Scientist: The target is a DUF3077 domain-containing protein from Pseudomonadaceae: MPTSSLHAPSDLRHLTLYEAAYVRQRALLGMLGFLSNIPDHGTPSPELLGGAFACLEYLAEDAARLYEAAQDEAKSHPTG

The starting nanobody, numbered sequentially along its chain, is: EVQLVESGGGLVQAGGSLRLSCVASGISISRKALAWYRQPPGNERDWVATIFLDSTFYADSVKGRFTVSRDNAKNTLYLQMNSLEPEDTATYYCWDYGNKIWGQGTLVTVSS

Predicted starting complex, target first:
Amino acid sequence: MPTSSLHAPSDLRHLTLYEAAYVRQRALLGMLGFLSNIPDHGTPSPELLGGAFACLEYLAEDAARLYEAAQDEAKSHPTG
Amino acid sequence: EVQLVESGGGLVQAGGSLRLSCVASGISISRKALAWYRQPPGNERDWVATIFLDSTFYADSVKGRFTVSRDNAKNTLYLQMNSLEPEDTATYYCWDYGNKIWGQGTLVTVSS
Repeated sequence: MPTSSLHAPSDLRHLTLYEAAYVRQRALLGMLGFLSNIPDHGTPSPELLGGAFACLEYLAEDAARLYEAAQDEAKSHPTG
Repeated sequence: EVQLVESGGGLVQAGGSLRLSCVASGISISRKALAWYRQPPGNERDWVATIFLDSTFYADSVKGRFTVSRDNAKNTLYLQMNSLEPEDTATYYCWDYGNKIWGQGTLVTVSS
């Protein structure tokens, strides 16, 4: 029989998802801090800032999705 | 279709206060980066303030006097303007960075 015992313990998966969400949140906060330390954001056009904020919007959505997935995984595989 | 509609502008004496509103439709503003810009008479649009999530950013000329905020339940962006000066006279616009959409503007006139 192939090694069926190689399945990861179920409780480790939600911790991996939490870590992935946390890394993204840290990146988001880092970029917001960067923008805060540039006077008037360096005065770029509204359209140029739009690109930067679109990236941050995607990052925030991804972090939220990963956090929700981690919560769902924790509920489905509770640790005693 | 995404629309932004500003209101709350008017004539006010120097030292006074106004609150501007920008009602959004066609999007939920809860996770959007939104801004206020203003265009003084005969000049280009200048950045005033940005809000994204819990972060707010202000132009130096308005720090301490203006506050940007939002009410997600009303899908509305606000700009509270205090200690108004004649140099604050402008048409104020809300801006959605991601969708690249401007509102129609609301005129604020500050008299001395």

Colleague: All structures and binding outcomes here are computed, not measured.

Scientist: Binder Phe52 in CDR2 packs against target Leu28, Leu32, Phe53, Leu56 and Glu57, and binder Phe57 against target Leu32, Leu35, Ser36 and His41. How does binding shift with F52V and F57H?

Colleague: Predicted binding drops sharply, with no reliable pose. Losing hydrophobic contact is a plausible cause, though either change could be responsible.

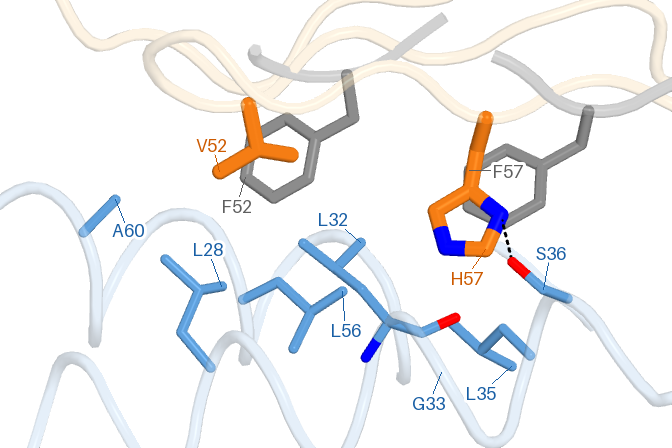
F52V and F57H near target Leu28, Leu32 and Leu35, with old side chains gray, new ones orange and target residues blue. In every panel, a dashed line is a polar contact in that particular model; a bond that most other predictions lack is treated as absent in the text.

Scientist: Binder Ala33 in CDR1 touches target Phe53, and its backbone hydrogen-bonds to target Glu57. Binder Asp54 makes no lasting contact. Is A33V with D54S stronger than the parent, our best design so far?

Colleague: No, it is predicted to be far weaker, with no dependable placement. Branched valine may crowd the backbone bond.

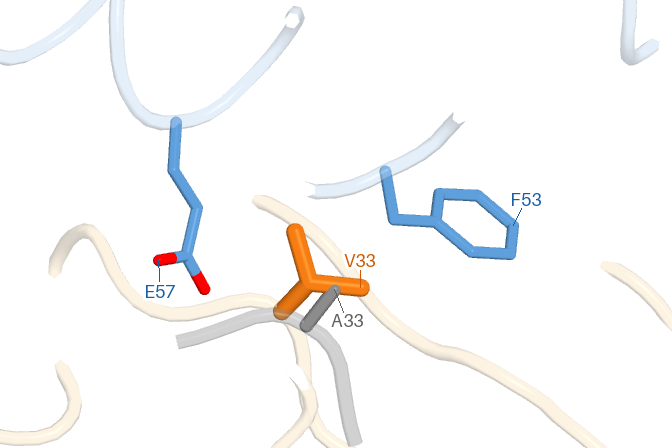
A33V beside target Phe53 and Glu57.

Scientist: Binder Ser55 just grazes target Leu32. Would S55T be preferred?

Colleague: No, the two are predicted to bind about equally. Threonine brushes target Leu32 and Ser36, and binder Arg31 gains a salt bridge to target Glu61, without evident benefit. The parent stays.

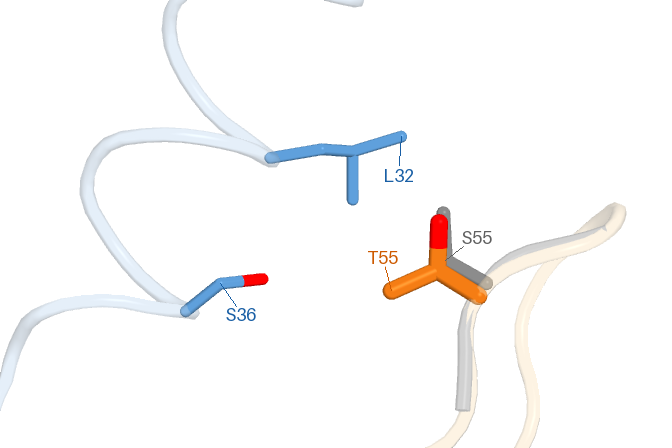
S55T beside target Leu32 and Ser36.

Scientist: Does A33M alone shift binding, replacing the alanine against target Phe53 and Glu57?

Colleague: It shifts far downward in the prediction, leaving no credible pose. This spot probably has room only for a small side chain.

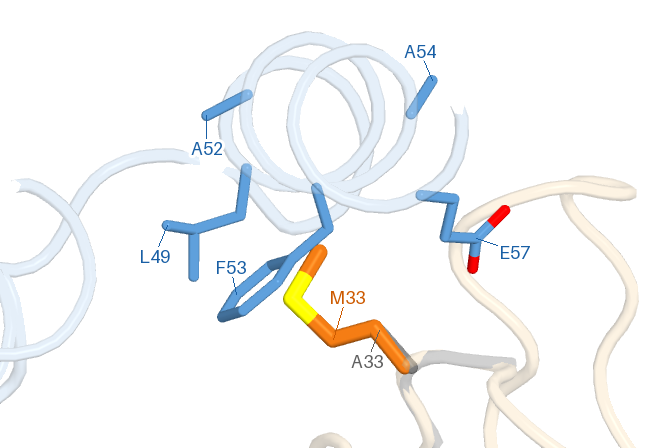
A33M laid onto the parent's pose, near target Phe53 and Glu57.

Scientist: Binder Tyr58 only skims target Asp40. Is Y58F stronger?

Colleague: No, it is predicted to be about equivalent, so we keep tyrosine. Phenylalanine makes the same faint contact, suggesting the hydroxyl contributes little.

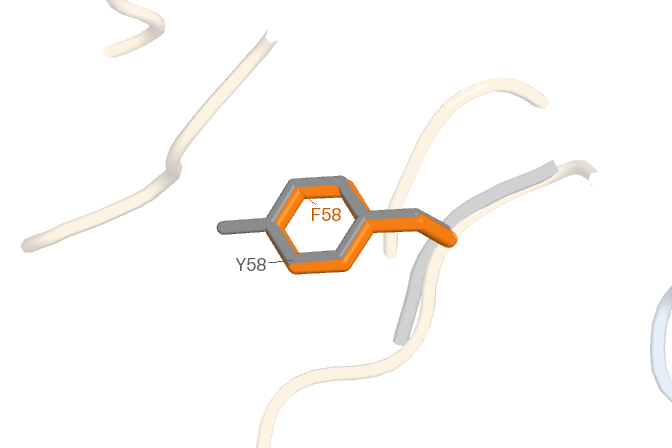
Y58F, with no target residue close enough to be drawn.

Scientist: Binder Lys32 forms a salt bridge with target Glu57, Phe52 sits among the target's leucines, and Tyr58 lies by target Asp40. Would K32Q, F52M and Y58R together be preferred?

Colleague: No, the parent is predicted to bind far better, and the variant finds no clear pose. Losing the salt bridge or the Phe52 ring could each matter.

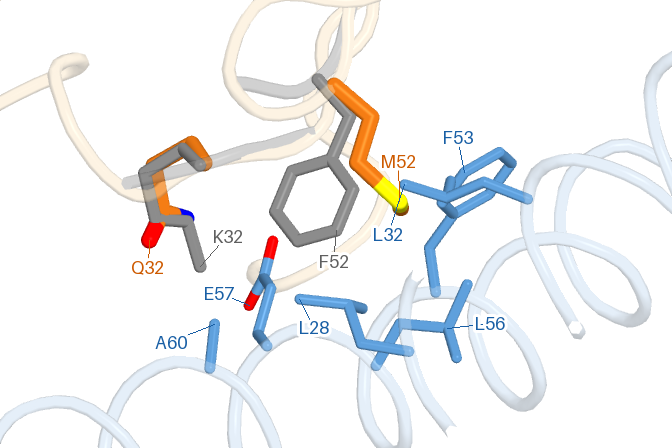
F52M and K32Q laid onto the parent's pose, near target Leu32, Phe53 and Glu57.

Scientist: How does binding shift with F52V alone, removing the ring from target Leu28, Leu32, Phe53 and Leu56?

Colleague: Steeply downward in the prediction, with no trustworthy pose. Valine is hydrophobic too, but probably too short to span this patch.

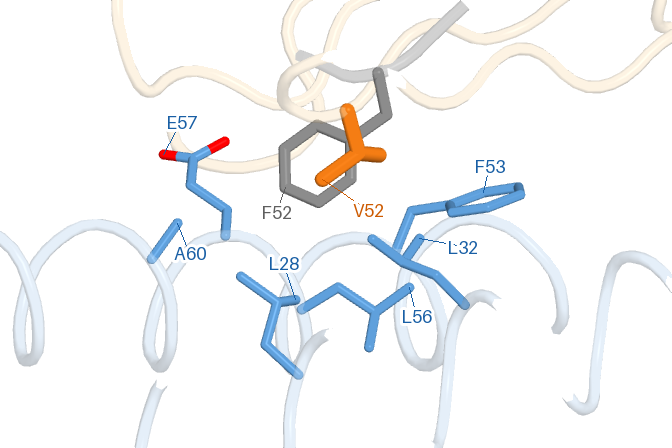
F52V near target Leu28, Leu32, Phe53 and Leu56.

Scientist: Binder Lys32 pairs with target Glu57, while Ser55 and Ala59 lightly touch target Leu32 and Asp40, respectively. Is a design with K32Y, S55M and A59N stronger?

Colleague: No, it is predicted to be much weaker and has no reliable pose. Lost charge pairing or added bulk might explain that, but the changes can't be separated.

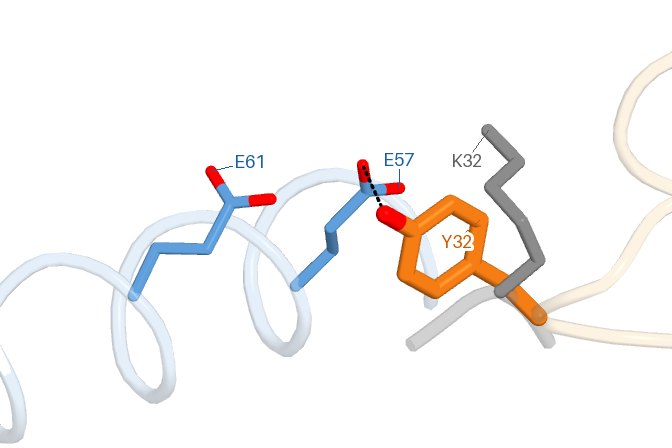
K32Y near target Glu57 and Glu61.

Scientist: Binder Tyr97 in CDR3 rests on target Leu49, Gly50 and Phe53, and Phe52 covers the hydrophobic patch. Would F52G with Y97F be preferred?

Colleague: No, the prediction strongly favors the parent, and this design has no settled pose. Since valine at 52 is already costly, glycine is the likelier cause.

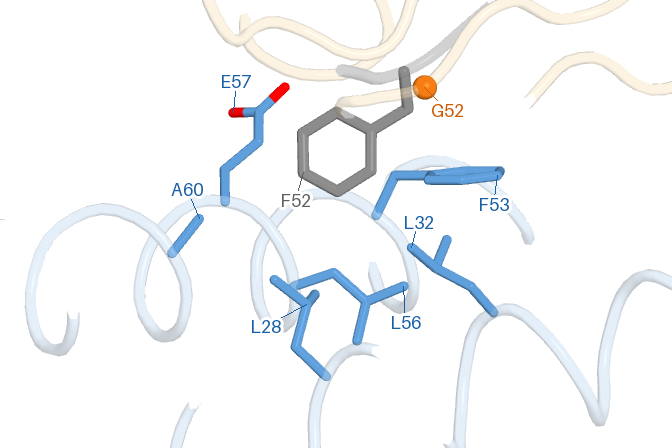
F52G laid onto the parent's pose, near target Leu32, Phe53 and Leu56.

Scientist: Does binding shift with Y97N, which takes that ring off target Leu49, Gly50 and Phe53?

Colleague: Predicted binding hardly shifts, and the parent stays. Asparagine touches target Gly50 and hydrogen-bonds to its backbone. Binder Trp47 trades target Asp40 for Leu49, and binder Lys32 loses its salt bridge. Gains and losses may cancel, and the ring seems dispensable.

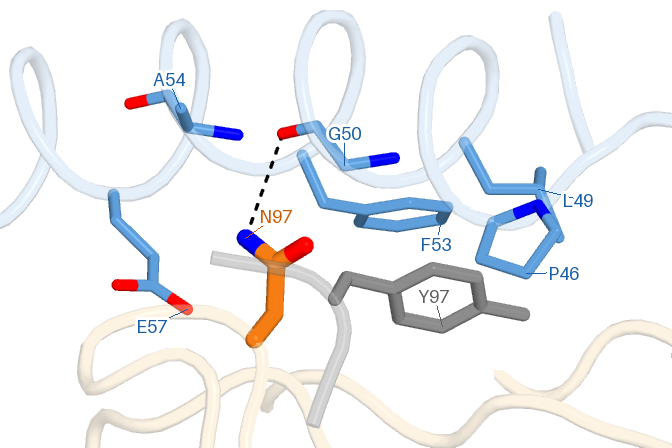
Y97N near target Leu49, Gly50 and Phe53.

Scientist: Binder Phe57 lies on target Leu32, Leu35, Ser36 and His41, and Tyr97 on target Leu49, Gly50 and Phe53. Is F57L with Y97M stronger?

Colleague: Yes, it is predicted to be stronger and becomes the parent. Leucine exchanges target Leu32 for Phe53, while methionine keeps tyrosine's partners. Binder Tyr37 gains a hydrogen bond to the backbone of target Pro44, and both it and Trp47 reach target Leu49, although Trp47 and Lys32 lose some packing. The slimmer pair may let the framework settle closer.

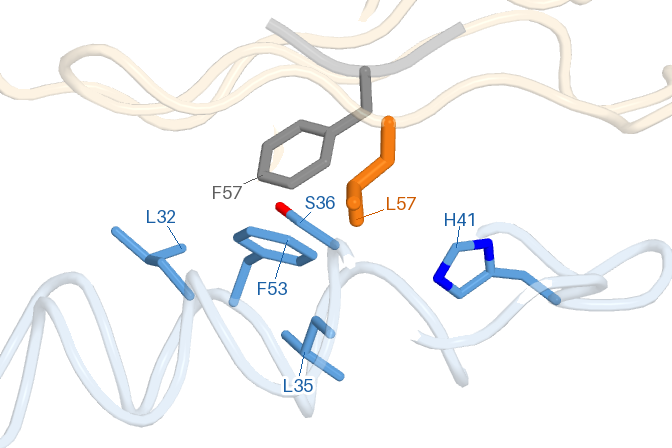
F57L near target Leu32, Leu35, His41 and Phe53.

Scientist: Would L57F with M97F be preferred? Both current binder residues touch target Phe53, among other neighbors.

Colleague: No, the parent is predicted to bind far better. Phe57 swaps target His41 for Leu32, and Phe97 keeps methionine's partners, but binder Tyr37 loses target Pro44 and Leu49. Together, the rigid rings may hold the framework away.

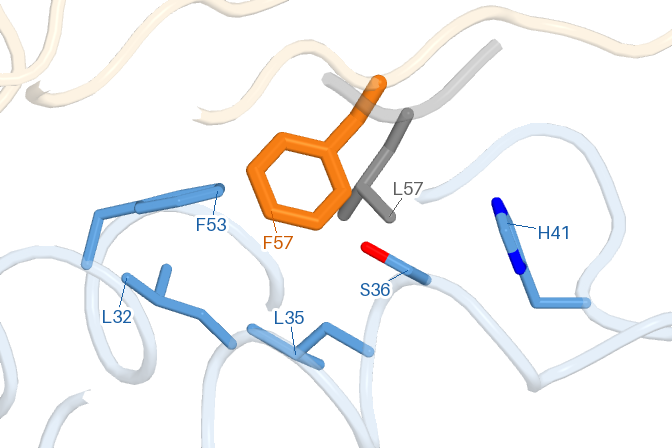
L57F near target Leu32, Leu35, His41 and Phe53.

Scientist: In this parent, binder Ser55 packs against target Leu32. How does S55T shift binding now?

Colleague: Upward in the prediction, so it is carried forward. Threonine touches the same leucine. Its methyl group may fit more snugly here, but the contacts don't explain why it was neutral earlier.

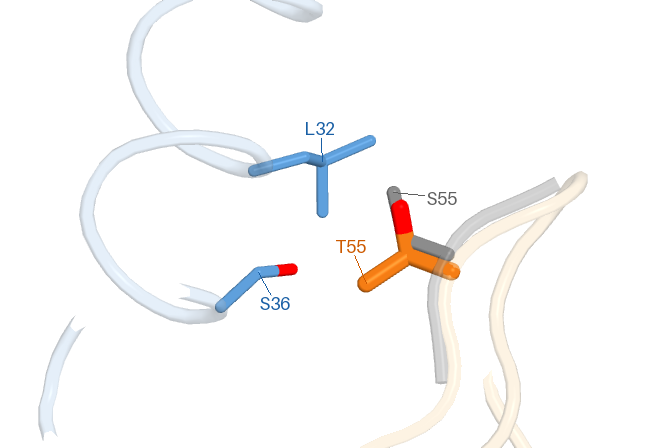
S55T near target Leu32 and Ser36.

Scientist: Binder Ala33 meets target Phe53 and Glu57, Met97 lies on target Leu49, Gly50 and Phe53, and Gly98 grazes target Glu57. Is a design with A33T, M97Y and G98L stronger?

Colleague: No, it is predicted to be far weaker, without a convincing pose. Crowding at 33 would fit the valine and methionine results, though the other changes may contribute.

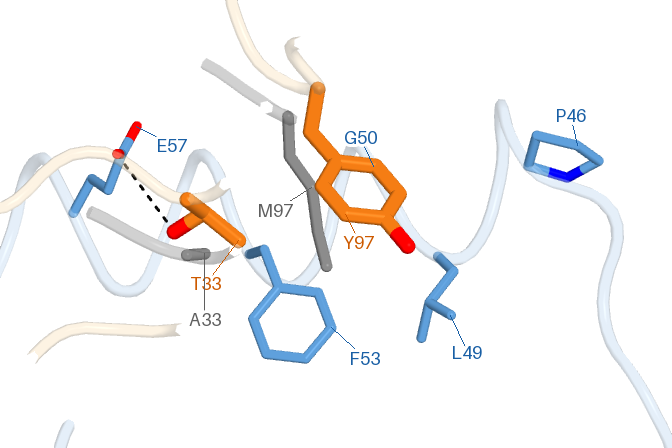
M97Y and A33T near target Leu49, Phe53 and Glu57.

Scientist: Binder Ser28 and Asp54 have no stable contacts, and Gly98 hardly reaches target Glu57. Would S28A, D54S and G98R together be preferred?

Colleague: Yes, this design is predicted to bind better and becomes the parent. Arg98 packs against target Ala54, Glu57 and Tyr58 and forms salt bridges with Glu57 and Glu61. Binder Lys32 also regains packing on target Glu57. Binder Ala28 and Ser54 remain out of steady contact, so charge pairing is the likeliest reason, though it isn't isolated.

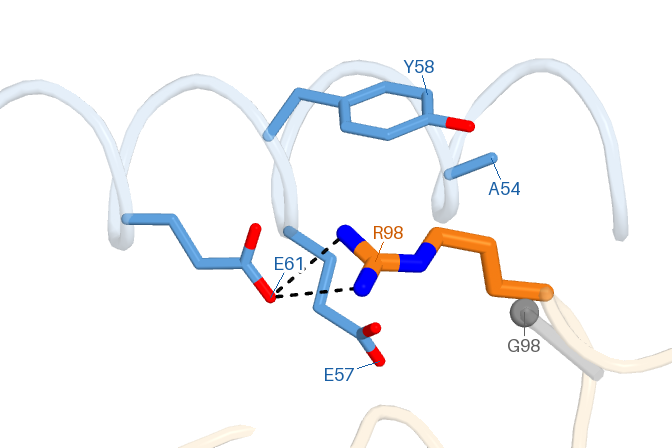
G98R near target Ala54, Glu57, Tyr58 and Glu61.

Scientist: Binder Phe52 now touches target Leu32, Phe53, Leu56 and Glu57. How does F52R shift binding?

Colleague: Far downward in the prediction, with no reliable placement. Despite the nearby glutamate, this patch is mostly nonpolar and probably a poor place to bury a charge.

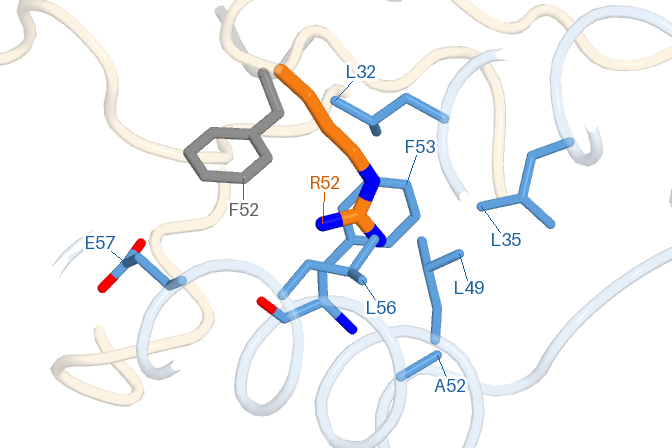
F52R laid onto the parent's pose, near target Leu32, Phe53, Leu56 and Glu57.

Scientist: Binder Leu57 contacts target Leu35, Ser36, His41 and Phe53. Is L57H stronger?

Colleague: No, it is predicted to be weaker. Histidine keeps only target Leu35 and His41, and binder Phe52 loses target Leu32. A polar ring seems to fill this site less well.

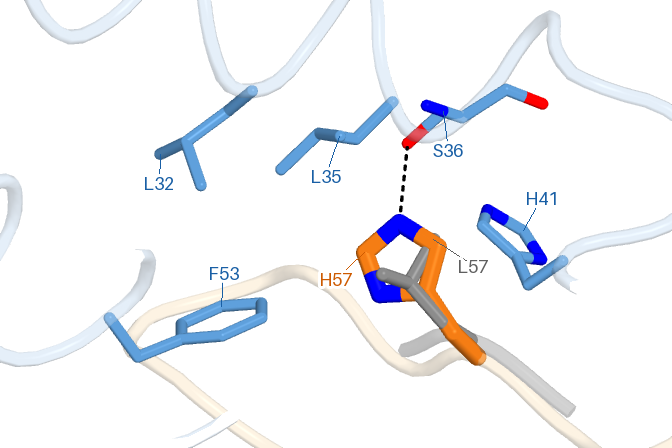
L57H near target Leu35, Ser36, His41 and Phe53.

Scientist: Would K32R with F52V be preferred, replacing the binder's lysine at target Glu57 and its ring on the hydrophobic patch?

Colleague: No, the parent is predicted to bind far better, and no clear pose emerges. F52V was enough to do that earlier, so we learn little about arginine at 32.

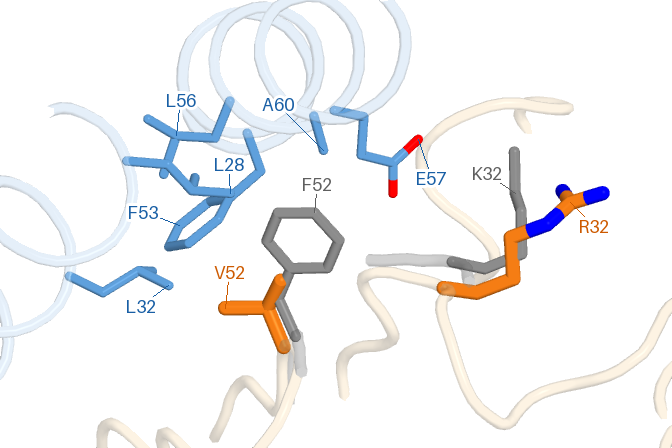
F52V and K32R near target Leu32, Phe53 and Glu57.

Scientist: Binder Lys32 pairs with target Glu57, Arg98 with Glu57 and Glu61, and Met97 covers target Leu49, Gly50 and Phe53. How does binding shift with K32A, M97Y and R98K?

Colleague: Downward in the prediction. Tyr97 and Lys98 keep their predecessors' contacts, but Ala32 loses the salt bridge. Binder Tyr37 also loses target Leu49 and its hydrogen bonds to the backbone of Pro44 and Ser45. Either loss could explain the drop.

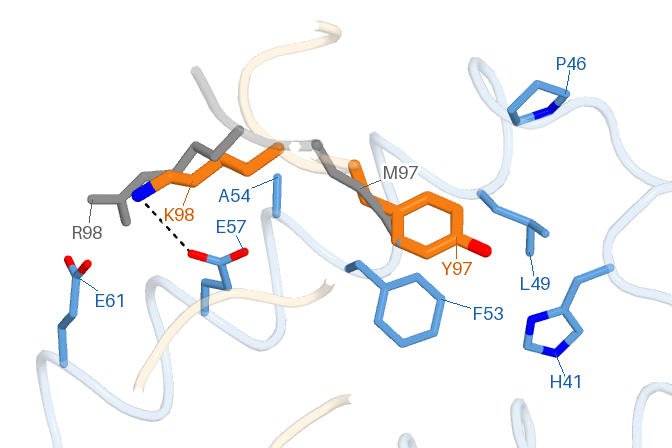
R98K and M97Y near target Leu49, Phe53, Glu57 and Glu61.

Scientist: Which design is best overall?

Colleague: The one carrying S28A, D54S, S55T, F57L, Y97M and G98R. It is predicted to bind far better than the start, with moderate confidence in its interface: EVQLVESGGGLVQAGGSLRLSCVASGIAISRKALAWYRQPPGNERDWVATIFLSTTLYADSVKGRFTVSRDNAKNTLYLQMNSLEPEDTATYYCWDMRNKIWGQGTLVTVSS

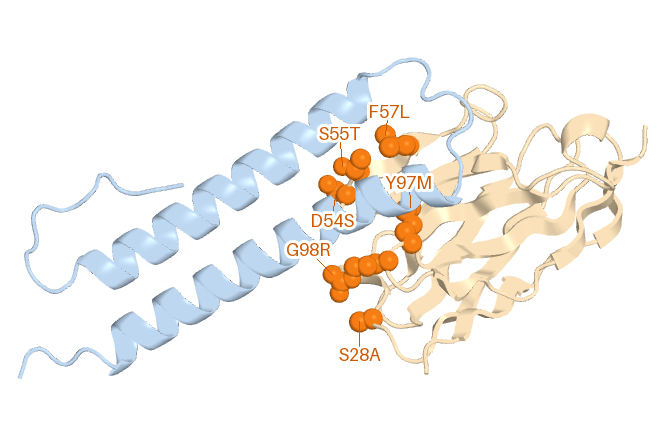
The final complex, with the target pale blue, the binder pale orange and the changed side chains as orange spheres.

Scientist: What does this target want from a binder?

Colleague: The predictions favor hydrophobic packing around target Phe53, flanked by positive charge. On the binder, that means phenylalanine at 52 against target Leu32, Phe53 and Leu56, and a small alanine at 33, its backbone bonded to target Glu57. They favor Leu57 and Met97 as a pair, with Thr55 in that setting and framework Tyr37 and Trp47 reaching target Pro44 and Leu49. Binder Lys32 and Arg98 suit the acidic patch of target Glu57 and Glu61.

They disfavor shrinking or charging binder position 52, enlarging 33, placing histidine at 57, and putting phenylalanine at both 57 and 97.